# Fitting an antibody to ferrous iron transport protein A

This site on ferrous iron transport protein A, from an Elusimicrobiota bacterium, mixes nonpolar side chains with polar and charged groups across strands, loops and helices. A binder must cover the nonpolar surface while supplying partners for the polar groups it shields from water.

Target sequence: MEITLSKAKNAKLKVIKINGGRNMIAKLYSMGIYEGVDIEKLVSYSKGPVVIKVLNSQIAIGHNMAEKIVVKEMN

Starting antibody Fv: VH: EVQLVESGGGLVQPGGSLRLSCAASGFSSSNSYFHWVRQAPGKGLEWVASIYLGSGSTSYADSVKGRFTISADTSKNTAYLQMNSLRAEDTAVYYCARSTRLKIKDEDDDVTAFYWGQGTLVTVSS VL: DIQMTQSPSSLSASVGDRVTITCRASQSIGNYLAWYQQKPGKAPKLLIYSASYLKSGVPSRFSGSRSGTDFTLTISSLQPEDFATYYCQQYIDDLIWTFGQGTKVEIK

In silico complex, binder last:
């Protein structure tokens, strides 16, 4: 089931699609976030930022950006 | 997932020493803090000590300065609280907490992620 | 040093009641205030971050607000699982935390 990163539960997730412009996609790529990558959602706040783990490091994604990242839950 | 597991609590006589450990898992980062927070029976939460893994900077509550030392071993992802010259009023559940202050990549603001362990009991009694 | 004055120290309420808990900082802390729920024998559980942001999974009946150095936690309709002790905490300095004294919410 596909859902935005902002609405996903705290779990291991796979990035399916990034619905952003060229500059946003480039910024996410520089942080290790791209279509097909595995990430883990650690903490989120309603209508607020999301903290994810990528390669054993924590990264904070703003609410607007998290709304544009489509993920699915991994087992 | 992020987990913190405290250990090393127990019964100790006044004037004695005890070393608490907090084993963390889920991520490793020098850009984070470990904290000890204690709660005496029937009382509220009291911050005890903090360490920043990036610089090794520490701070202590006045009630424990000179007696307690917080430290960390980043290779083991573990923090410690060395407690010396223990007093009856040090009796408490000791919680380990972790925080990470992160710049929000697409904004000028920051966010702090908080993580808590389940606590370990220290009893200082004759 | 920053002091956090929390009130009331306890209150009795029934299921369905609106509950308000306040916390005042001794100096400006901006929005660097968190609210915790704690049940006996358990670690504190973060409810609200940055004065007003609910942690994901926290029911929408919880809300937080700020006016200057005064902070309020509101439970719009108290549920059986909400009987607990609540703490505010300032974290403006990452190396020094201060907790309020706590508010015990008891069943009437």
């Amino acid at each position: 089931m596909e859902i935005t990163l902002s609405k996903a539960k705290n779990a291991k997730l796979k990035v399916i699609k990034i619905n952003g412009g060229r500059n946003m996609i480039a910024k996410l790529y520089s942080m290790g976030i791209y279509e097909g990558v595995d990430i883990e959602k650690l903490v989120s706040y309603s209508k607020g930022p999301v903290v994810i783990k990528v390669l054993n490091s924590q990264i904070a994604i703003g609410h607007n950006m998290a709304e544009k990242i489509v993920v699915k839950e991994m087992n | 997932e992020v987990q913190l597991v405290e250990s090393g609590g127990g019964l100790v006589q006044p004037g004695g020493s005890l070393r608490l450990s907090c084993a963390a898992s889920g991520f490793s980062s020098s850009n984070s803090y470990f904290h000890w927070v204690r709660q005496a029976p029937g009382k509220g939460l009291e911050w005890v000590a903090s360490i920043y893994l990036g610089s090794g900077s520490t701070s202590y509550a006045d009630s424990v300065k000179g007696r307690f030392t917080i430290s960390a071993d980043t290779s083991k992802n573990t923090a410690y609280l060395q407690m010396n010259s223990l007093r009856a009023e040090d009796t408490a559940v000791y919680y380990c907490a972790r925080s990470t202050r992160l710049k929000i990549k697409d904004e000028d603001d920051d966010v702090t992620a908080f993580y808590w362990g389940q606590g370990t009991l220290v009893t200082v009694s004759s | 040093d920053i002091q956090m004055t929390q009130s009331p120290s306890s209150l009795s309420a029934s299921v369905g009641d609106r509950v308000t808990i306040t916390c005042r900082a001794s100096q400006s802390i901006g929005n660097y205030l968190a609210w915790y729920q704690q049940k006996p024998g358990k670690a504190p559980k973060l409810l609200i971050y940055s004065a007003s942001y609910l942690k994901s999974g926290v029911p929408s009946r919880f809300s937080g607000s700020r006016s200057g150095t005064d902070f309020t936690l509101t439970i719009s309709s108290l549920q059986p699982e909400d009987f607990a002790t609540y703490y505010c905490q300032q974290y403006i300095d990452d190396l020094i935390w201060t907790f309020g004294q706590g508010t015990k919410v008891e069943i009437k």

Numbering is sequential along each chain, and antibody residues are labelled heavy or light. All structures and binding outcomes here come from computation, not from measurement.

## Trial 1: heavy L102→V

Heavy L102, in CDR-H3, rests against target V51, Q58 and A60. Valine is predicted to impair binding relative to the starting design. The variant cannot be placed reliably, but a shorter side chain plausibly fails to span these residues.

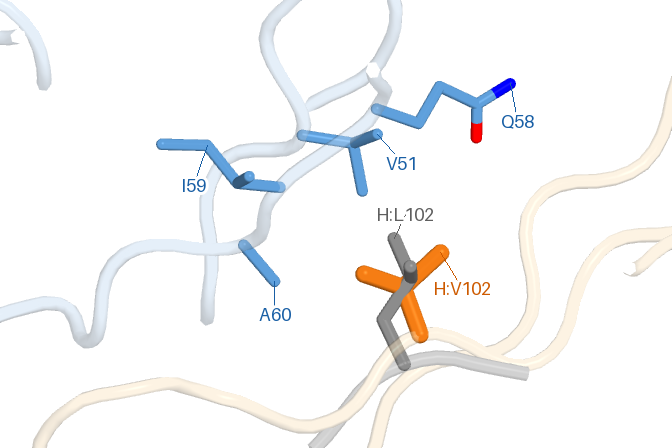
Heavy L102→V, with the old side chain gray, the new one orange and target V51, Q58, I59 and A60 blue. The close-ups each come from a single predicted structure, whose polar contacts are dashed; the discussion ignores those that don't recur across predictions.

## Trial 2: heavy F27→M

In CDR-H1, heavy F27 lies against target Q58. Its replacement by methionine is predicted to destabilize the complex. No dependable structure emerges, though a flexible chain may cost more to immobilize than a ring.

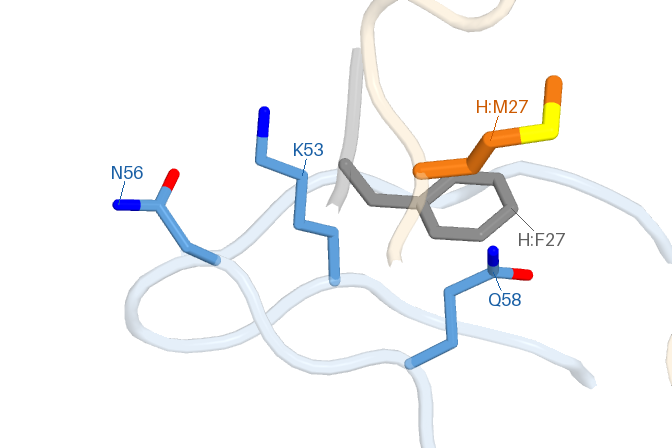
Heavy F27→M beside target K53, N56 and Q58.

## Trial 3: heavy I104→L/D106→Y/V111→D/light Y49→F

Heavy I104 and V111 contact target P49, heavy V111 and light Y49 meet target Y45, and heavy D106 grazes target M65. Together the mutations are predicted to impair binding severely. The new geometry is uncertain. Putting a charge at heavy 111 could be costly, but its effect is not isolated.

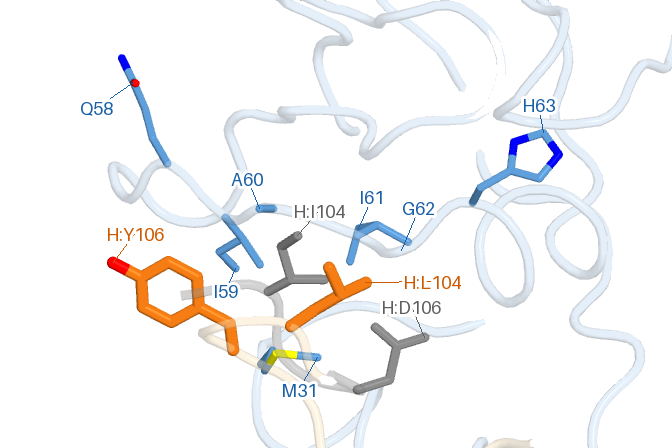
Heavy I104→L/D106→Y with target M31 and Q58 through H63.

## Trial 4: heavy I104→D

Aspartate replaces the heavy isoleucine that leans on target P49. This mutation alone is predicted to destabilize the complex greatly. Without a reliable structure, the reason is an inference from chemistry: a proline ring offers a carboxylate nothing in return for lost water.

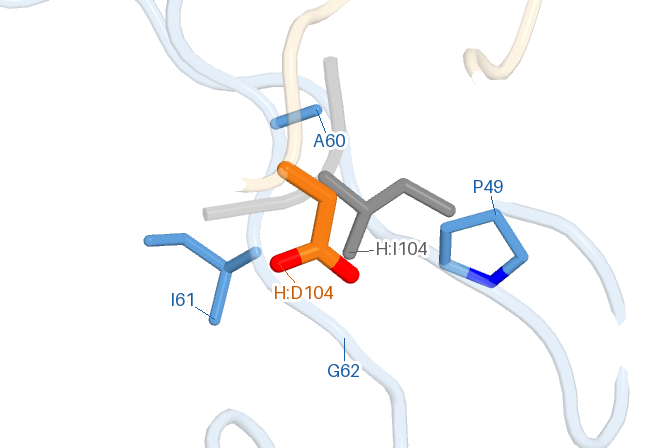
Heavy I104→D, overlaid on the earlier design's pose, near target P49, A60, I61 and G62.

## Trial 5: heavy L102→S/D106→N/F114→Y/Y115→S

Heavy L102 covers target V51, Q58 and A60, while heavy Y115 contacts target V43 and hydrogen-bonds to Q58. Heavy D106 and F114 only brush target M65 and Y45, respectively. The set is predicted to impair binding sharply, and its contacts remain unresolved. The two serines probably remove useful nonpolar surface, although neither can be blamed individually.

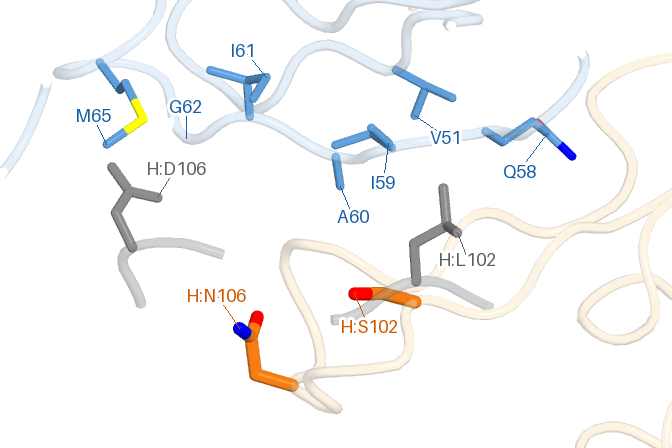
Heavy L102→S/D106→N, overlaid on the earlier design's pose, with target V51, Q58, A60 and M65.

## Trial 6: heavy I104→M/D106→W/light L54→H/K55→W

Heavy I104 meets target P49, and heavy D106 skims target M65. In CDR-L2, light L54 forms a backbone hydrogen bond with target S46, and light K55 lies along target Y45. These mutations are predicted to destabilize the complex strongly, so the starting design remains the running best. Two tryptophans may crowd the interface, but there is no trustworthy structure to confirm it.

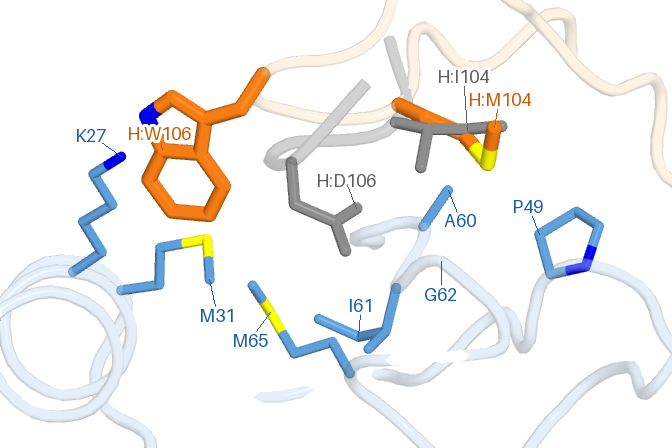
Heavy I104→M/D106→W among target K27, M31, P49 and M65.

## Trial 7: light Y49→V

Light Y49 is a framework residue that presses against target Y45. Valine is predicted to improve binding greatly, and this variant becomes the running best.

The valine still touches target Y45, while light L46 loses its contact there and light S56 loses a hydrogen bond to target S44. The contacts therefore do not explain the gain. Perhaps a smaller neighbour lets the target's ring settle with less strain.

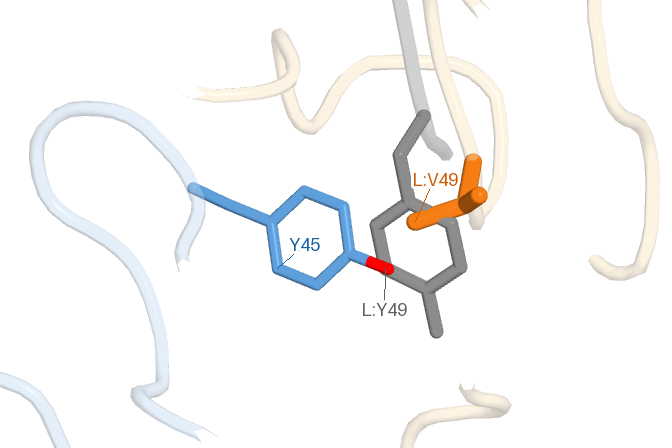
Light Y49→V next to target Y45.

## Trial 8: heavy F27→I

Isoleucine replaces the heavy F27 ring beside target Q58. Predicted binding is essentially unchanged, and the running best stays. Heavy I27 keeps the contact, although heavy Y115 no longer lies against target Q58. Aromaticity seems dispensable here. Isoleucine's more restricted shape may serve better than methionine, though the two are tested in different backgrounds.

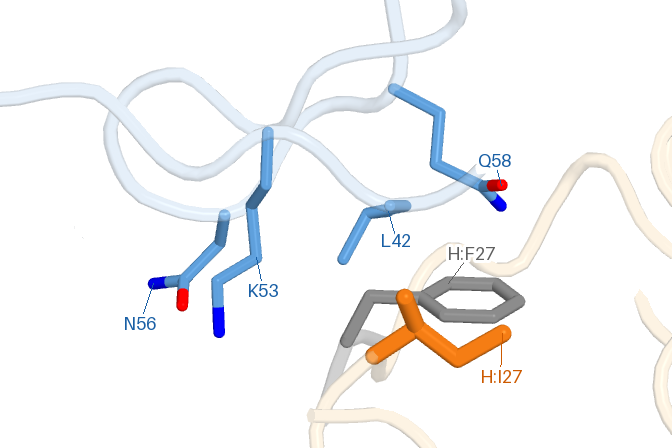
Heavy F27→I with target L42, K53, N56 and Q58.

## Trial 9: heavy S28→H/L102→Q/Y115→R/light S56→Y

Heavy S28 just reaches target N56, heavy L102 spans target V51, Q58 and A60, and heavy Y115 hydrogen-bonds to target Q58. Light S56 sits against target S44, their backbones hydrogen-bonded. The combination is predicted to impair binding greatly.

Heavy H28 has no lasting contact, heavy Q102 keeps only target Q58, and heavy R115 merely grazes target L42. Light Y56 retains the backbone bond. Some contacts form elsewhere, but heavy G26 and T100 lose their hydrogen bonds to target K53 and Q58, suggesting a broadly loosened hold on the strands.

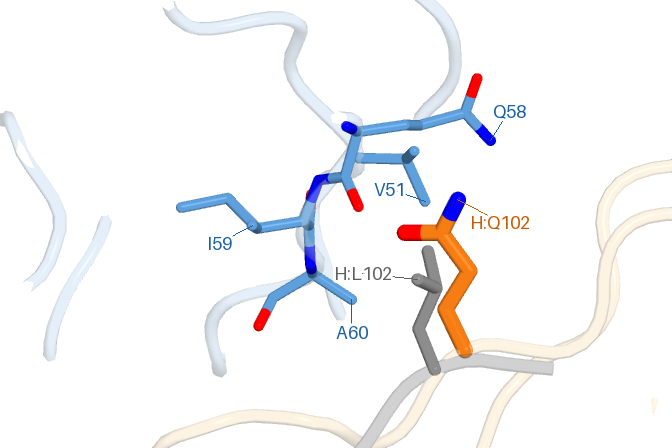
Heavy L102→Q facing target V51, Q58, I59 and A60.

## Trial 10: heavy S28→I

Heavy S28 makes only glancing contact with target N56. Isoleucine here is predicted to destabilize the complex. It finds no steady partner, while heavy F27 gains contacts with target K53, N56 and S57. Heavy V2 leaves target L42, and heavy G26 and T100 lose their hydrogen bonds. The larger nonpolar residue seems to shift CDR-H1 at the expense of better interactions.

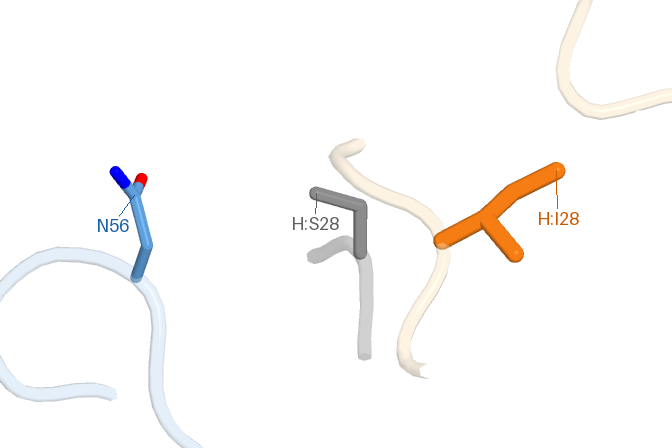
Heavy S28→I near target N56.

## Trial 11: heavy S28→T

The same heavy serine, at the fringe of target N56, now becomes threonine. The complex is predicted to be about as stable as before, and the mutation is not kept. The light touch on target N56 persists, and heavy D106 gains contact with target K27. Threonine branches like isoleucine, so its small size or its hydroxyl is the likelier reason it is tolerated.

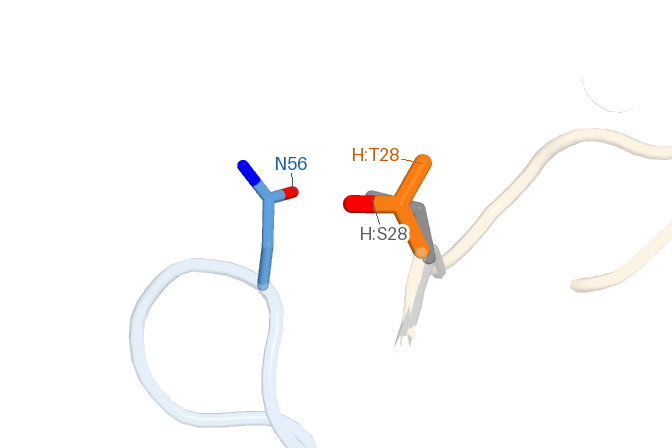
Heavy S28→T beside target N56.

## Trial 12: heavy F27→I/K105→I/light V49→Y/K55→E

Heavy F27 contacts target Q58. Heavy K105 lies against target M31 and I59, with a backbone hydrogen bond to A60. Light V49 and K55 both meet target Y45, and the lysine also reaches target V43. The combination is predicted to improve binding, and all four mutations enter the running best.

Heavy I105 keeps the lysine's interactions and adds target K27 and M65, while heavy I104 gains target I61. Heavy I27 still meets target Q58, and light Y49 and E55 touch target Y45, though light Y53 leaves target P49. Better nonpolar coverage of the helices is a plausible cause, but no variant isolates it.

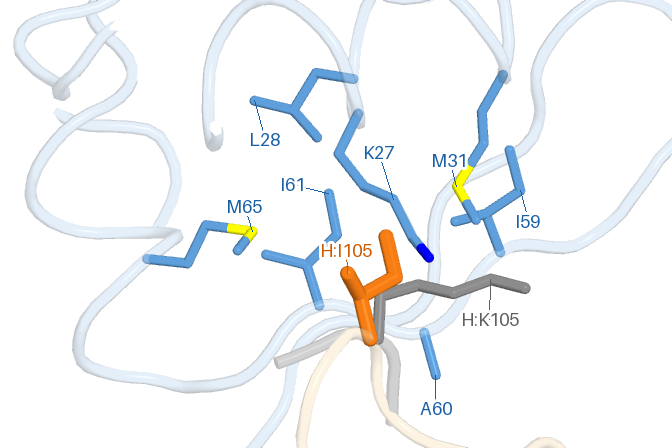
Heavy K105→I among target K27, M31, I59, A60 and M65.

## Trial 13: heavy V111→A

Heavy V111 bridges target Y45 and P49. Trimming it to alanine is predicted to impair binding. Alanine reaches only the proline, and light E55 also loses contact with target Y45. Valine's methyl groups apparently help the two chains enclose that ring.

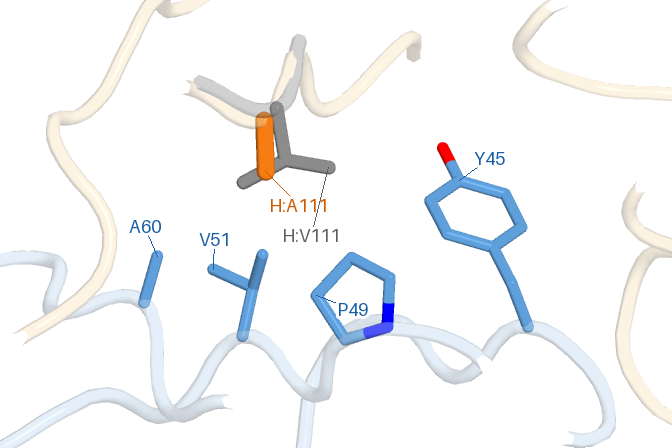
Heavy V111→A with target Y45, P49, V51 and A60.

## Trial 14: heavy I105→F

Heavy I105 nestles among target K27, M31, I59 and M65. A phenylalanine is predicted to destabilize the complex. It preserves the helix contacts and the backbone bond to target A60 but loses I59, and heavy I104 loses target I61. The flat ring probably fits between helices and strand less well than a compact, branched chain.

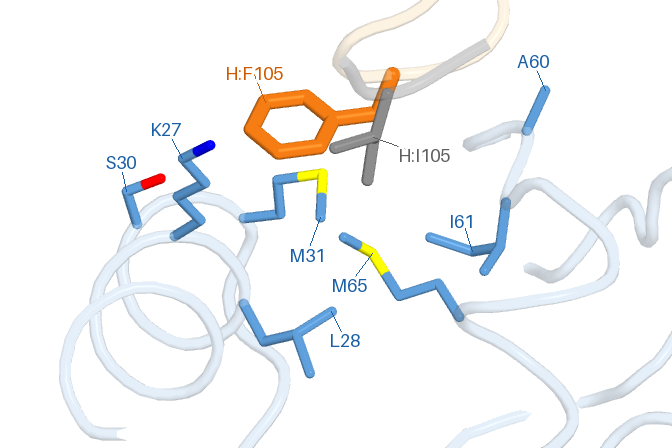
Heavy I105→F near target K27, M31, A60, I61 and M65.

## Trial 15: heavy D106→N

In the running best, heavy D106 forms a salt bridge with target K27. The neutral amide is predicted to leave binding about the same, so aspartate stays. Heavy N106 only brushes target K27 and M65, and light E55 loses contact with target Y45. The salt bridge seems to add little, as is common when water competes for both charges.

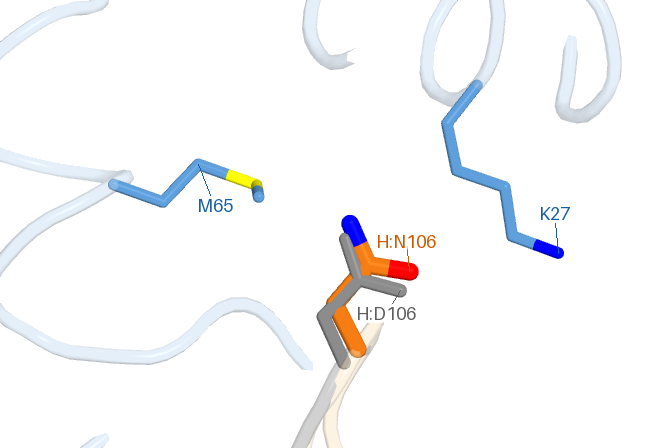
Heavy D106→N beside target K27 and M65.

## Trial 16: light Y49→V

Light Y49, restored in trial 12, again abuts target Y45. Returning to valine is predicted to stabilize the complex, giving a new running best. Valine keeps that contact, light Y53 regains target P49, and heavy I104 loses target I61. The same preference in two backgrounds supports the inference that tyrosine is too bulky here.

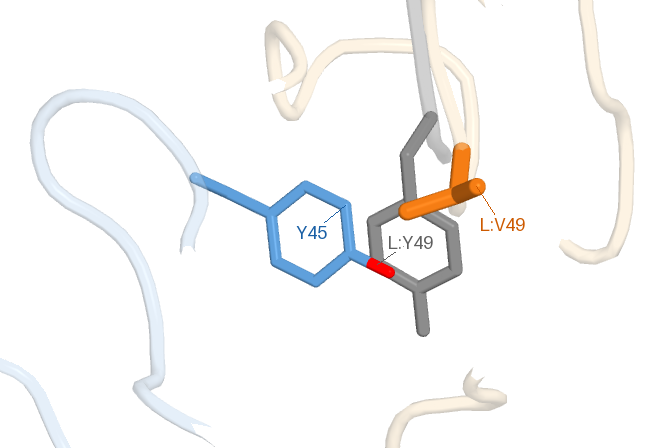
Light Y49→V alongside target Y45.

## Trial 17: heavy L102→R

Heavy L102 still covers target V51, Q58 and A60. Arginine is predicted to impair binding severely. It touches target Q58 and hydrogen-bonds to its backbone, but abandons V51 and A60. Heavy A113 also loses target V51, heavy V2 loses target L42, and heavy Y115 loses its hydrogen bond to target Q58. The new polar bond apparently cannot repay the disrupted fit.

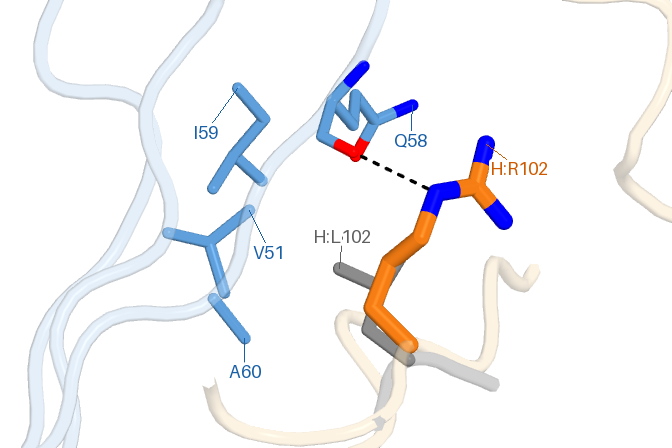
Heavy L102→R against target V51, Q58, I59 and A60.

## The resulting design

The overall best design comes from trial 16 and carries heavy F27→I/K105→I and light Y49→V/K55→E. Together these mutations are predicted to improve binding greatly over the start, and the interface is modelled with confidence.

Final sequence: VH: EVQLVESGGGLVQPGGSLRLSCAASGISSSNSYFHWVRQAPGKGLEWVASIYLGSGSTSYADSVKGRFTISADTSKNTAYLQMNSLRAEDTAVYYCARSTRLKIIDEDDDVTAFYWGQGTLVTVSS VL: DIQMTQSPSSLSASVGDRVTITCRASQSIGNYLAWYQQKPGKAPKLLIVSASYLESGVPSRFSGSRSGTDFTLTISSLQPEDFATYYCQQYIDDLIWTFGQGTKVEIK

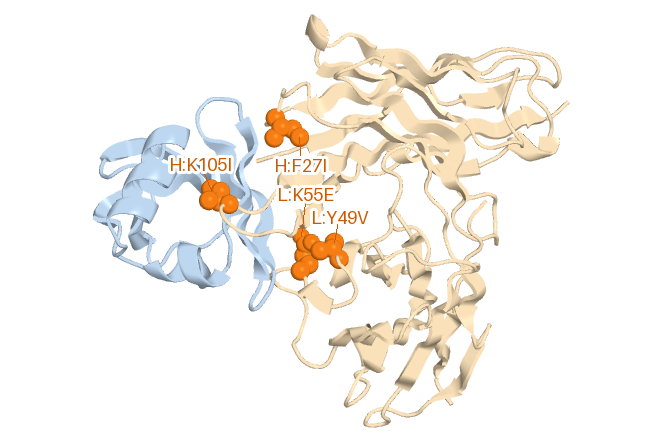
The whole final complex, with the target pale blue, the binder pale orange and side chains that differ from the start as orange spheres.

## What this target wants from a binder

The predictions favor a CDR-H3 with closely fitted aliphatic side chains: leucine at heavy 102 over target V51, Q58 and A60, isoleucine at heavy 104 against target P49, and valine at heavy 111 between target Y45 and P49. At heavy 105, facing the helices, isoleucine is favored over phenylalanine, although its advantage over lysine is not isolated.

Beside target Y45, valine at light 49 is the best-supported single mutation, and light Y53 and E55 also border the ring. Heavy 27 accepts phenylalanine or isoleucine, heavy 28 serine or threonine, and heavy 106 aspartate or asparagine.

Hydrogen bonds frame this modelled interface. Heavy T100 and Y115 engage target Q58, and the backbones of heavy I105, light L54 and light S56 pair with target A60, S46 and S44, respectively.

The predictions disfavor charge at heavy 102 or 104, shorter side chains at heavy 102 or 111, methionine at heavy 27, isoleucine at heavy 28, and the aromatic residues tried at heavy 105 and light 49. On this surface, a side chain's shape appears to matter alongside its nonpolar character.